Designing a binder for this site means solving a mixed chemical problem. Greasy aromatic side chains on the target's loops want to be covered, but charged and hydrogen-bonding groups sit close by, and a binder that buries them without offering a partner pays for it. The target is a DUF2147 domain-containing protein from Cytophagales, and the binder is a 77-residue minibinder. Every structure and every effect on binding described here was computed, by the interface scoring of a structure prediction model, and none was measured; whether any of these designs really binds is unknown.

Target sequence: MLLLICSLFTYSLSPPAPQDIVGTWVNSEQNAHIEIYRDGDTYAGKIVWLKEPTNDQGEPWRDRNNPDESLQGRTIMGMPVLTGLRYDDGEYVDGTLYSAKQGGYADCDAELKSPDELELSISYSWLFSTTRTWTRL
Starting binder sequence: NEEEEEESEEYKSLKKQIDELEKKIEEEAEEYLKENGLSESDLSEEELLSLYKSIAKKNHPEYFEAMEKLHDLLVNF

The two are predicted to dock like this:
């Protein structure tokens, strides 16, 4: 009896490998595709598609609200929106999410709930976090 | 454009509201601990977080809605 209970604990699925987060993801709002890639010892994500890629003048959106004035001229297409995600024991932690619309940052952790489902935990401050789900393209 | 300006103003307003509420929560937590002969250094980070959440739920329930709205703005690129 007791030995059977112990062996049941061993049938759990293996945790993801560090590179499993790599790929192209659709955000929960379905208005952007983010390519996640290895960036040194961490993982980062850049915009590779936007539902609305241009403004009313037919020009690409630019990062005009960025708190760093030297970045305000860059296009939103191709810019990093996730940085610094560090693999730790089956999860990706201590990352940063950037919103060009707001010119604002939040802390971000991520977990693969399945090969094609990435859950983000987003926190402006330490007291409360909100989750969002991205799906693999 | 007008929609982008409205979201930027909402974001700034929510940040201010949240920052002010967190300051109040921290102050109320300090007062609660003092009334019980304790300080923040007497609690683990987990215990301190639990205390702050309890105070927020009791005294400042609007905090959670404001934070959810702020996070909604931050997930759009």
């Amino acid at each position: 009896m007791l030995l059977l209970i112990c062996s049941l604990f061993t049938y759990s699925l293996s945790p993801p490998a560090p590179q499993d987060i790599v790929g192209t993801w659709v955000n929960s709002e379905q208005n952007a595709h983010i390519e996640i890639y290895r960036d040194g010892d961490t993982y980062a994500g850049k915009i590779v598609w936007l539902k609305e890629p241009t403004n009313d003048q037919g020009e690409p959106w630019r990062d005009r609200n960025n708190p760093d004035e030297s970045l305000q001229g860059r296009t939103i297409m191709g810019m990093p929106v996730l940085t610094g995600l560090r693999y730790d024991d089956g999860e990706y932690v201590d990352g940063t999410l950037y919103s060009a619309k707001q010119g604002g940052y939040a802390d971000c952790d991520a977990e693969l709930k399945s090969p094609d489902e990435l859950e983000l935990s987003i926190s402006y401050s330490w007291l409360f976090s909100t989750t969002r789900t991205w799906t693999r393209l | 454009n007008e929609e982008e300006e409205e979201e930027s103003e909402e974001y700034k307003s929510l940040k201010k509201q949240i920052d002010e509420l967190e300051k109040k929560i921290e102050e109320e937590a300090e007062e609660y601990l003092k009334e019980n002969g304790l300080s923040e250094s007497d609690l683990s980070e987990e215990e301190l977080l639990s205390l702050y959440k309890s105070i927020a739920k009791k005294n400042h329930p609007e905090y959670f809605e404001a934070m959810e709205k702020l996070h909604d703005l931050l997930v759009n690129f």

The starting binder is a bundle of three helices with a short tail. Helix 1 runs along the target's Gln102 and Tyr124, helix 2 covers Trp126 and Leu127, and helix 3 meets Phe128, Thr130 and Arg132. At the tail, the binder's Phe77 sits among the target's Ala32, Ile34, Ile47, Val81, Leu97 and Trp134. This is the first working design.

The first mutant is H71L + L74F, both in helix 3. His71 touches five target residues and hydrogen-bonds to Thr130 and to the backbone of Tyr124; Leu74 packs against Gly104 and Tyr124. The pair is predicted to diminish binding greatly. Phe74 gains neighbors, including Leu97 and Tyr105, but Leu71 keeps only Phe128 and Thr130. Leucine's side chain cannot hydrogen-bond, which probably contributes.

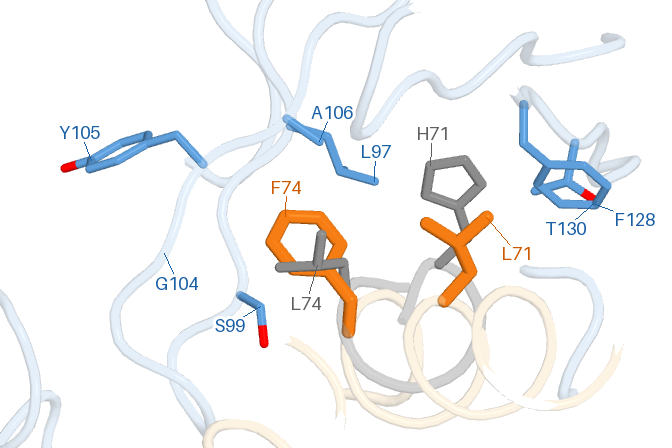
L74F and H71L near the target's Leu97, Tyr105, Phe128 and Thr130, with the old side chain gray, the new one orange and the target blue. Throughout, dashed lines are the polar contacts of just the one model drawn; a bond that most other predictions lack is treated as absent in the text.

Next comes E7F + V75I. Glu7, in helix 1, lies at the fringe near the target's Lys101 and Gln102, while Val75, late in helix 3, packs on Ile122. This mutant is predicted to diminish binding. Phe7 now rests on Lys101, and Ile75 reaches Glu29, Ile122 and Arg132. The contacts do not explain the loss, since both new side chains touch the target.

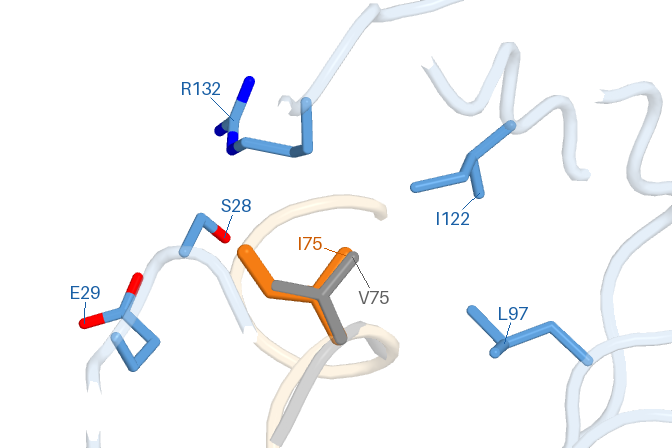
V75I beside the target's Glu29, Ile122 and Arg132.

I18L + E68W returns to the starting residues elsewhere. Ile18 in helix 1 packs on the target's Tyr124, and Glu68 in helix 3 hydrogen-bonds to Thr130. Predicted binding falls sharply. Leu18 finds no steady contact, and Trp68 turns to Phe128, giving up Thr130. One likely factor is the exchange of a charged, hydrogen-bonding side chain for a bulky, mostly nonpolar one.

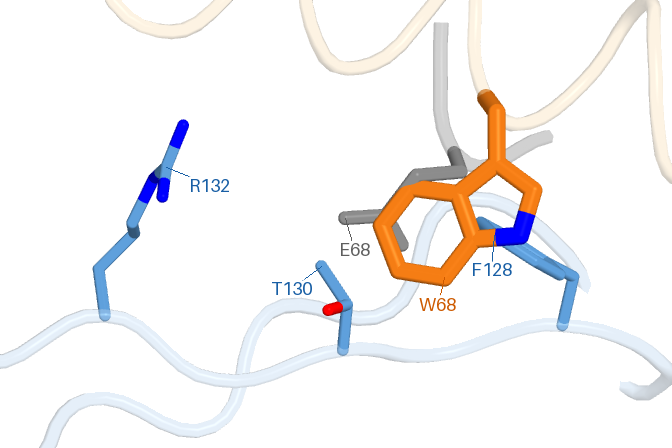
E68W with the target's Phe128, Thr130 and Arg132.

Glu68 changes again in D19P + E68G, this time to a residue with no side chain. Asp19, in helix 1, starts with a hydrogen bond to the target's Tyr124. The mutant is predicted to diminish binding, though less severely than the previous one. Pro19 touches nothing steadily and Gly68 only grazes Phe128, so both original hydrogen bonds are gone, a plausible reason for the drop.

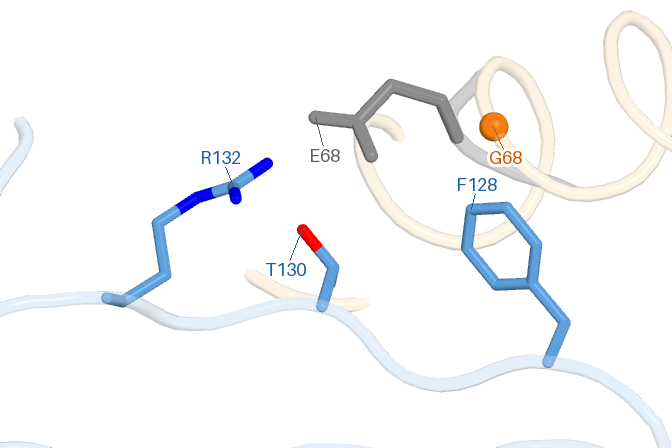
E68G with the target's Phe128, Thr130 and Arg132.

S8F + V75L revisits position 75 and adds an aromatic ring to helix 1. Ser8 makes only slight contact with the target's Gln102; Val75 packs on Ile122. The pair is predicted to boost binding, and it becomes the working design. Phe8 covers Asn65 and Gln102, while Leu75 keeps Ile122 and adds Arg132. Larger nonpolar surfaces may help, but the two mutations cannot be credited separately.

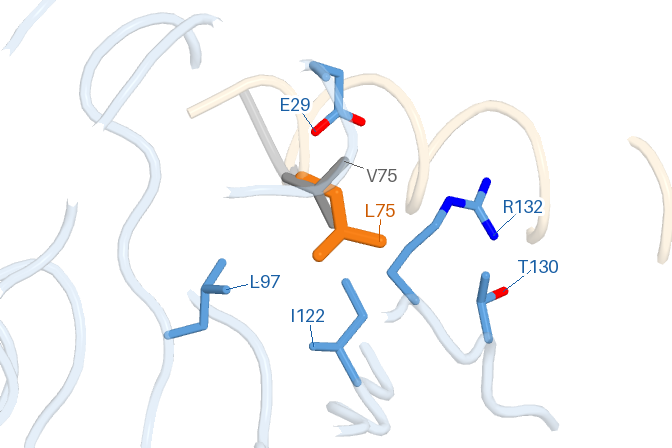
V75L near the target's Ile122, Thr130 and Arg132.

In this new background Glu68 also forms a salt bridge with the target's Arg132, and Leu74 packs on Ser99, Gln102 and Gly104. E68K + L74K replaces both with lysine. The model predicts a large loss of binding and places neither lysine with confidence. At position 68, a positive charge facing Arg132 would be expected to repel rather than attract.

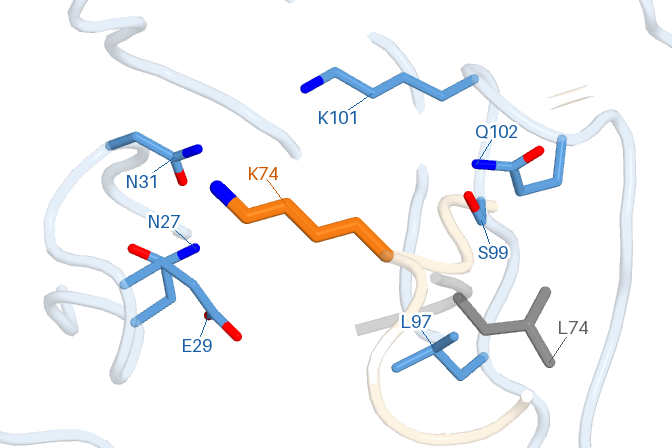
L74K, laid onto the earlier design's pose, near the target's Leu97, Ser99 and Gln102.

F64R + L75F alters two nonpolar residues of helix 3: Phe64, which packs on the target's Phe128, and Leu75, which packs on Ile122 and Arg132. This mutant, too, is predicted to diminish binding strongly, and neither replacement settles into a reliable position. Arg64 puts a charge where an aromatic ring had met another, a probable part of the problem.

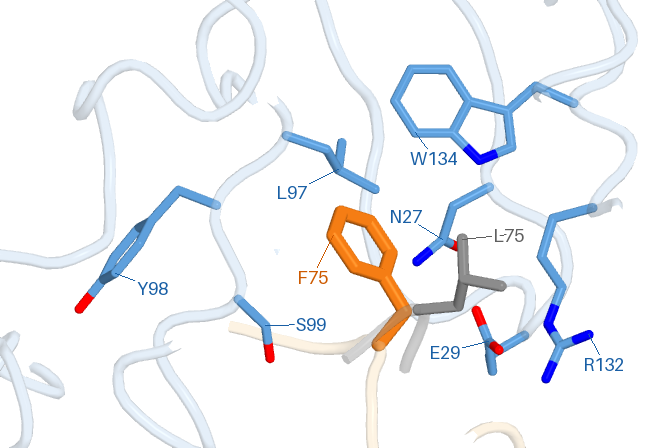
L75F near the target's Leu97, Arg132 and Trp134.

With K53R + L75Y, a helix 2 lysine that just reaches the target's Leu127 becomes arginine, and Leu75 becomes tyrosine. Predicted binding again drops steeply, with no trustworthy placement for either side chain. K53R keeps its charge, so the larger, more polar ring at 75 is the likelier suspect, but the pairing leaves that unproven.

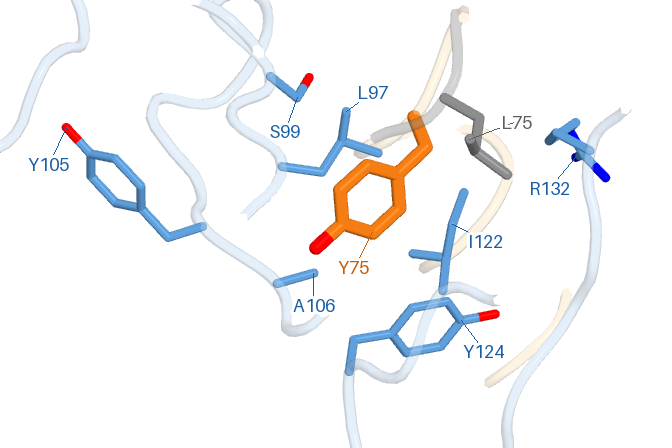
L75Y near the target's Ile122, Tyr124 and Arg132.

Y11L + F64W changes an aromatic residue in each of two helices. Tyr11 packs on the target's Gln102, and Phe64 on Phe128. The model expects much weaker binding and cannot position Leu11 or Trp64 reliably. Tryptophan is still aromatic but larger than phenylalanine, so size may matter at 64; the leucine at 11 could equally be responsible.

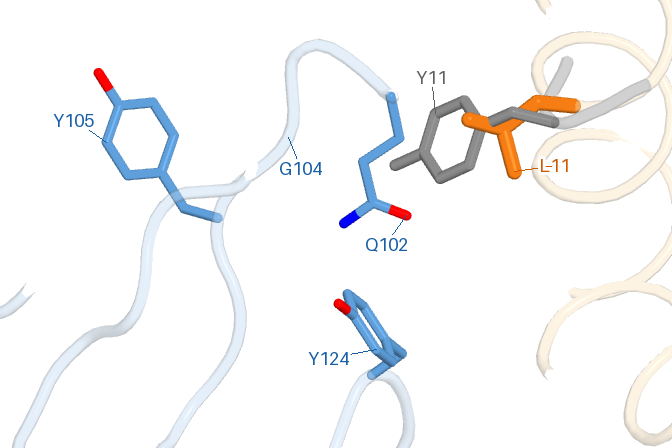
Y11L near the target's Gln102, Gly104 and Tyr124.

D19E + L49M is a gentler pair. Asp19 hydrogen-bonds to the target's Tyr124, and Leu49 in helix 2 packs on Trp126 and Leu127. Predicted binding is essentially unchanged, so the working design stays. Glu19 keeps the hydrogen bond, and Met49 keeps Trp126 but loses Leu127. Both mutations preserve the general chemistry, which fits the flat result.

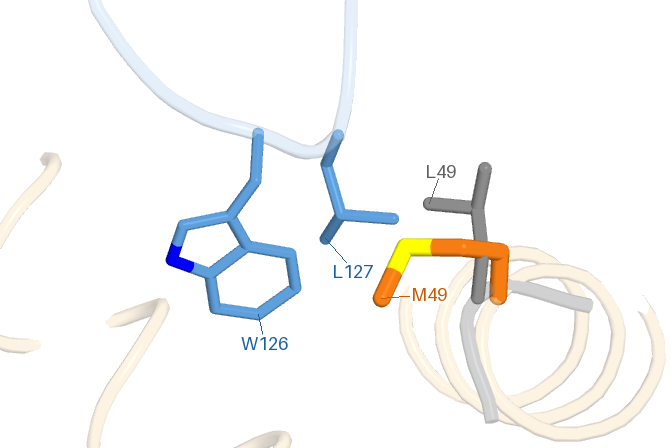
L49M with the target's Trp126 and Leu127.

E4F + F77L touches both ends of the binder. Glu4 packs on the target's Trp61, and Phe77, in the tail, packs on Ala32. The mutant is predicted to diminish binding by a wide margin, with neither new residue confidently placed. Leu77 is smaller and lacks the ring, and Phe4 lacks the negative charge; either change could contribute.

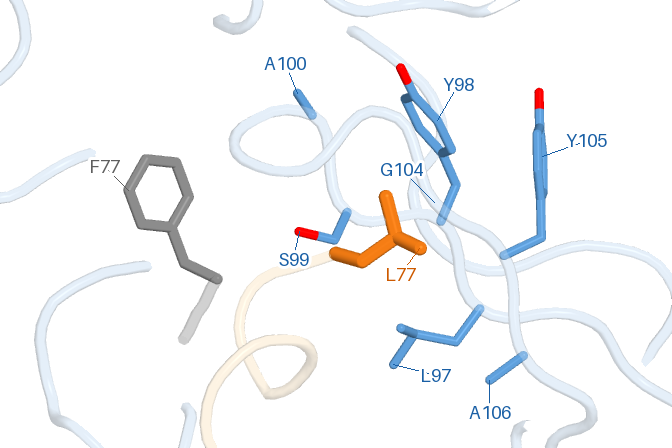
F77L, laid onto the earlier design's pose, near the target's Leu97, Ser99 and Tyr105.

E68Q + F77I tests the same tail position with a different partner. Glu68 holds the target's Thr130 and Arg132, and Phe77 still packs on Ala32. Predicted binding collapses once more. Gln68 makes no steady contact, and Ile77 lies against Lys101 instead of Ala32. Glutamine has no charge to pair with Arg132, which likely accounts for some of the loss.

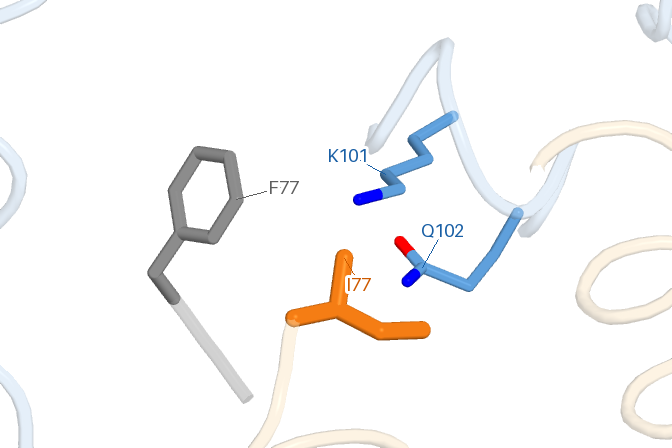
F77I near the target's Lys101 and Gln102, with the old binder laid onto the new pose.

E68D + N76D keeps the charge at 68 but shortens the side chain, and makes the tail's Asn76, which hydrogen-bonds to the target's Asn31, acidic. The result is a large predicted loss, with both aspartates poorly defined. Asp68 may be too short to replace glutamate, while Asp76 brings negative charge near the target's Glu29.

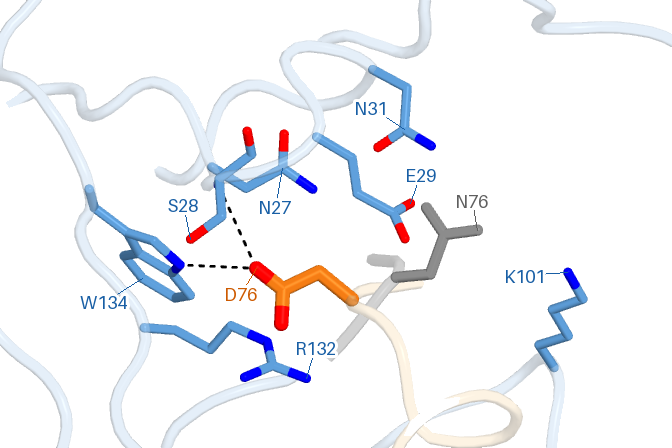
N76D near the target's Glu29, Asn31 and Lys101.

L74I + N76K pairs a subtle change of shape with a change of charge. Leu74 packs on the target's Ser99, Gln102 and Gly104; Asn76 hydrogen-bonds to Asn31. Binding is predicted to suffer badly, and neither new side chain has a dependable position. The contacts cannot say which mutation does the damage.

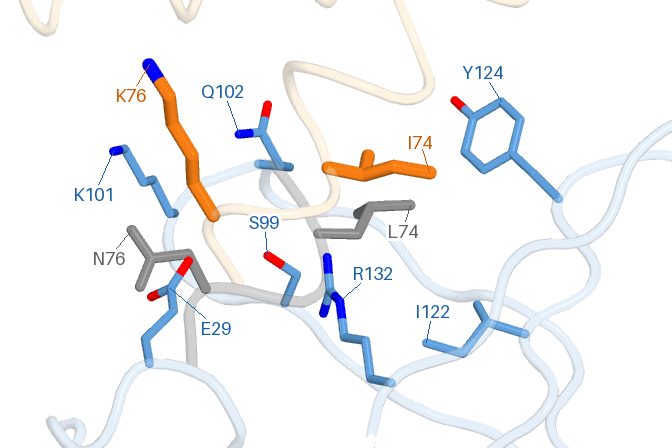
L74I and N76K near the target's Glu29, Ser99 and Gln102.

F64L + N76H removes the ring that packs on the target's Phe128 and replaces the asparagine bonded to Asn31. This mutant is also predicted to bind far less well, without a confident place for Leu64 or His76. Losing an aromatic partner for Phe128 is a reasonable suspicion, though not an isolated cause.

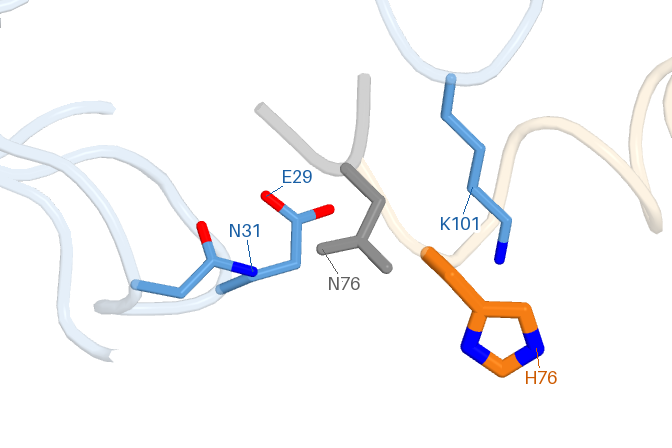
N76H near the target's Glu29, Asn31 and Lys101.

Y63F + N76K brings back the lysine at 76 with a new partner. Tyr63, in helix 3, hydrogen-bonds to the target's Ser125 and packs on Leu127; Asn76 hydrogen-bonds to Asn31. The pair is predicted to boost binding and becomes the working design. Phe63 keeps Leu127 without the hydrogen bond. Lys76 packs on Glu29, whose opposite charge probably suits it, and its backbone hydrogen-bonds to Ser99.

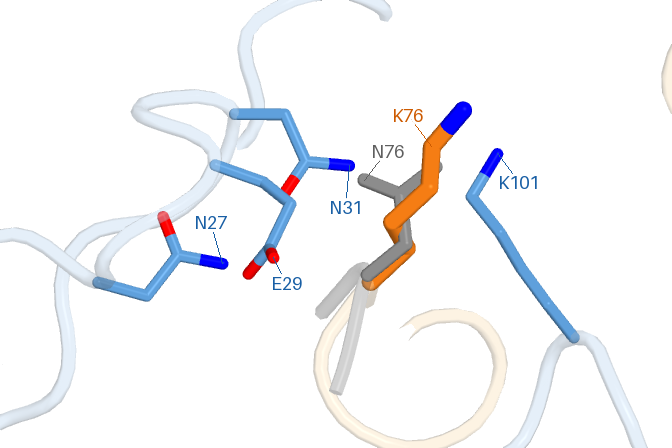
N76K near the target's Asn27, Glu29 and Asn31.

L49I + M67Q works on the nonpolar middle. Leu49 packs on the target's Trp126 and Leu127, and Met67 packs on Tyr124, Ser125 and Phe128. Predicted binding drops heavily, and the model is unsure of both replacements. Glutamine is more polar than methionine, a poor match for Phe128, but Ile49 may share the blame.

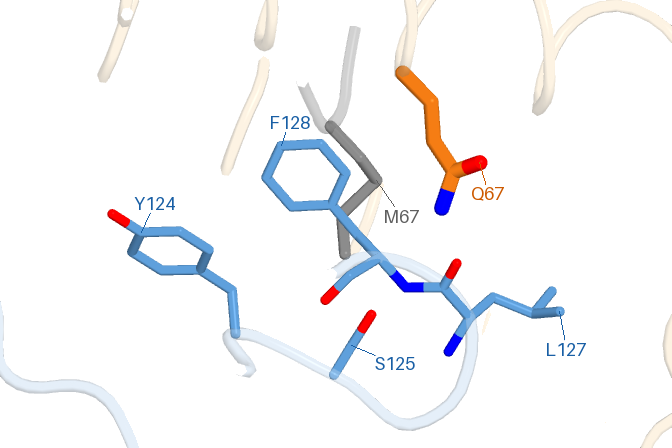
M67Q near the target's Tyr124, Leu127 and Phe128.

K15Q + L74F returns phenylalanine to position 74. Lys15 packs on the target's Tyr124, while Leu74 packs on Ser99, Gln102 and Gly104 and hydrogen-bonds to Ser99 through its backbone. The mutant is predicted to diminish binding severely. Gln15 loses its contact; Phe74 gains many, including Leu97 and Tyr105. Its extra bulk may disturb its surroundings, as Glu68 loses its hydrogen bond to Thr130.

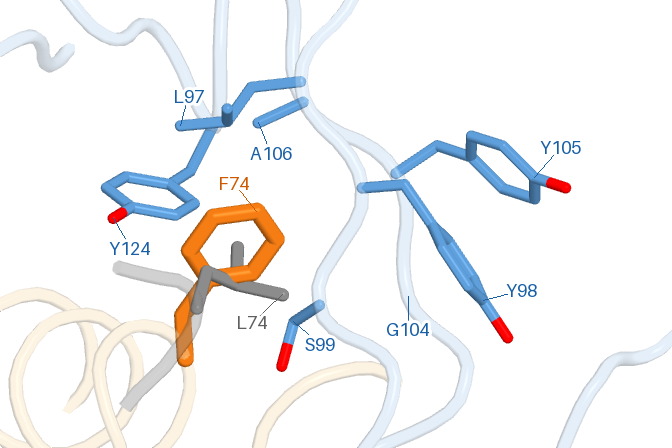
L74F near the target's Leu97, Ser99, Tyr105 and Tyr124.

E4D + K15Q repeats the glutamine beside a conservative change. Glu4 packs on the target's Trp61 and forms a salt bridge with Lys101; Lys15 packs on Tyr124. Predicted binding stays level, so the working design is kept. Asp4 retains the salt bridge but not Trp61, and Gln15 both packs on and hydrogen-bonds to Tyr124. Preserving the negative charge at 4 probably helps.

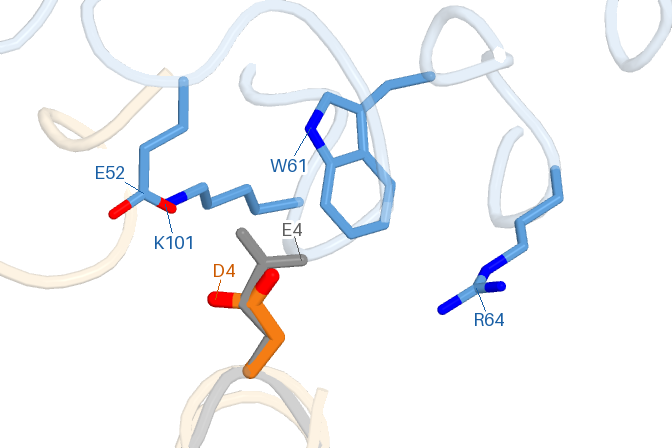
E4D near the target's Glu52, Trp61 and Lys101.

The best design overall therefore carries S8F, Y63F, V75L and N76K, and is predicted to bind better than the starting binder.

Final binder sequence: NEEEEEEFEEYKSLKKQIDELEKKIEEEAEEYLKENGLSESDLSEEELLSLYKSIAKKNHPEFFEAMEKLHDLLLKF

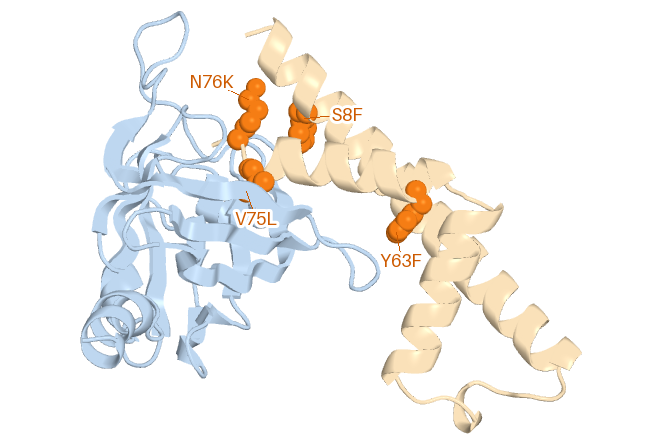
The whole final complex, with the target pale blue, the binder pale orange and the side chains that differ from the start shown as orange spheres.

What does this target want? The predictions favor a helix 3 that alternates grease and charge. Glu68 should stay: tryptophan, glycine, lysine, glutamine and aspartate all came with losses, consistent with a need for both negative charge and length opposite the target's Thr130 and Arg132. Phe64, against Phe128, and Phe77, in the tail, look best left as phenylalanine. Leucine is favored at 74 and 75. Phenylalanine failed at 74 with two different partners, one of them the K15Q that proved harmless beside E4D, so extra contacts there are no promise of better binding. At 75, isoleucine and the larger aromatic rings fared worse.

On the edges, the predictions favor phenylalanine at 8 and 63 and lysine at 76, near Glu29, although that lysine also appeared in a failed mutant with L74I. Conservative swaps at 4, 15, 19 and 49 can be neutral. What to avoid is lost charge at 68, polar or charged replacements in the nonpolar contacts, and added bulk at 74 or 75. Since every mutant here carried two mutations, each of these lessons is a lead to test singly, not a settled rule.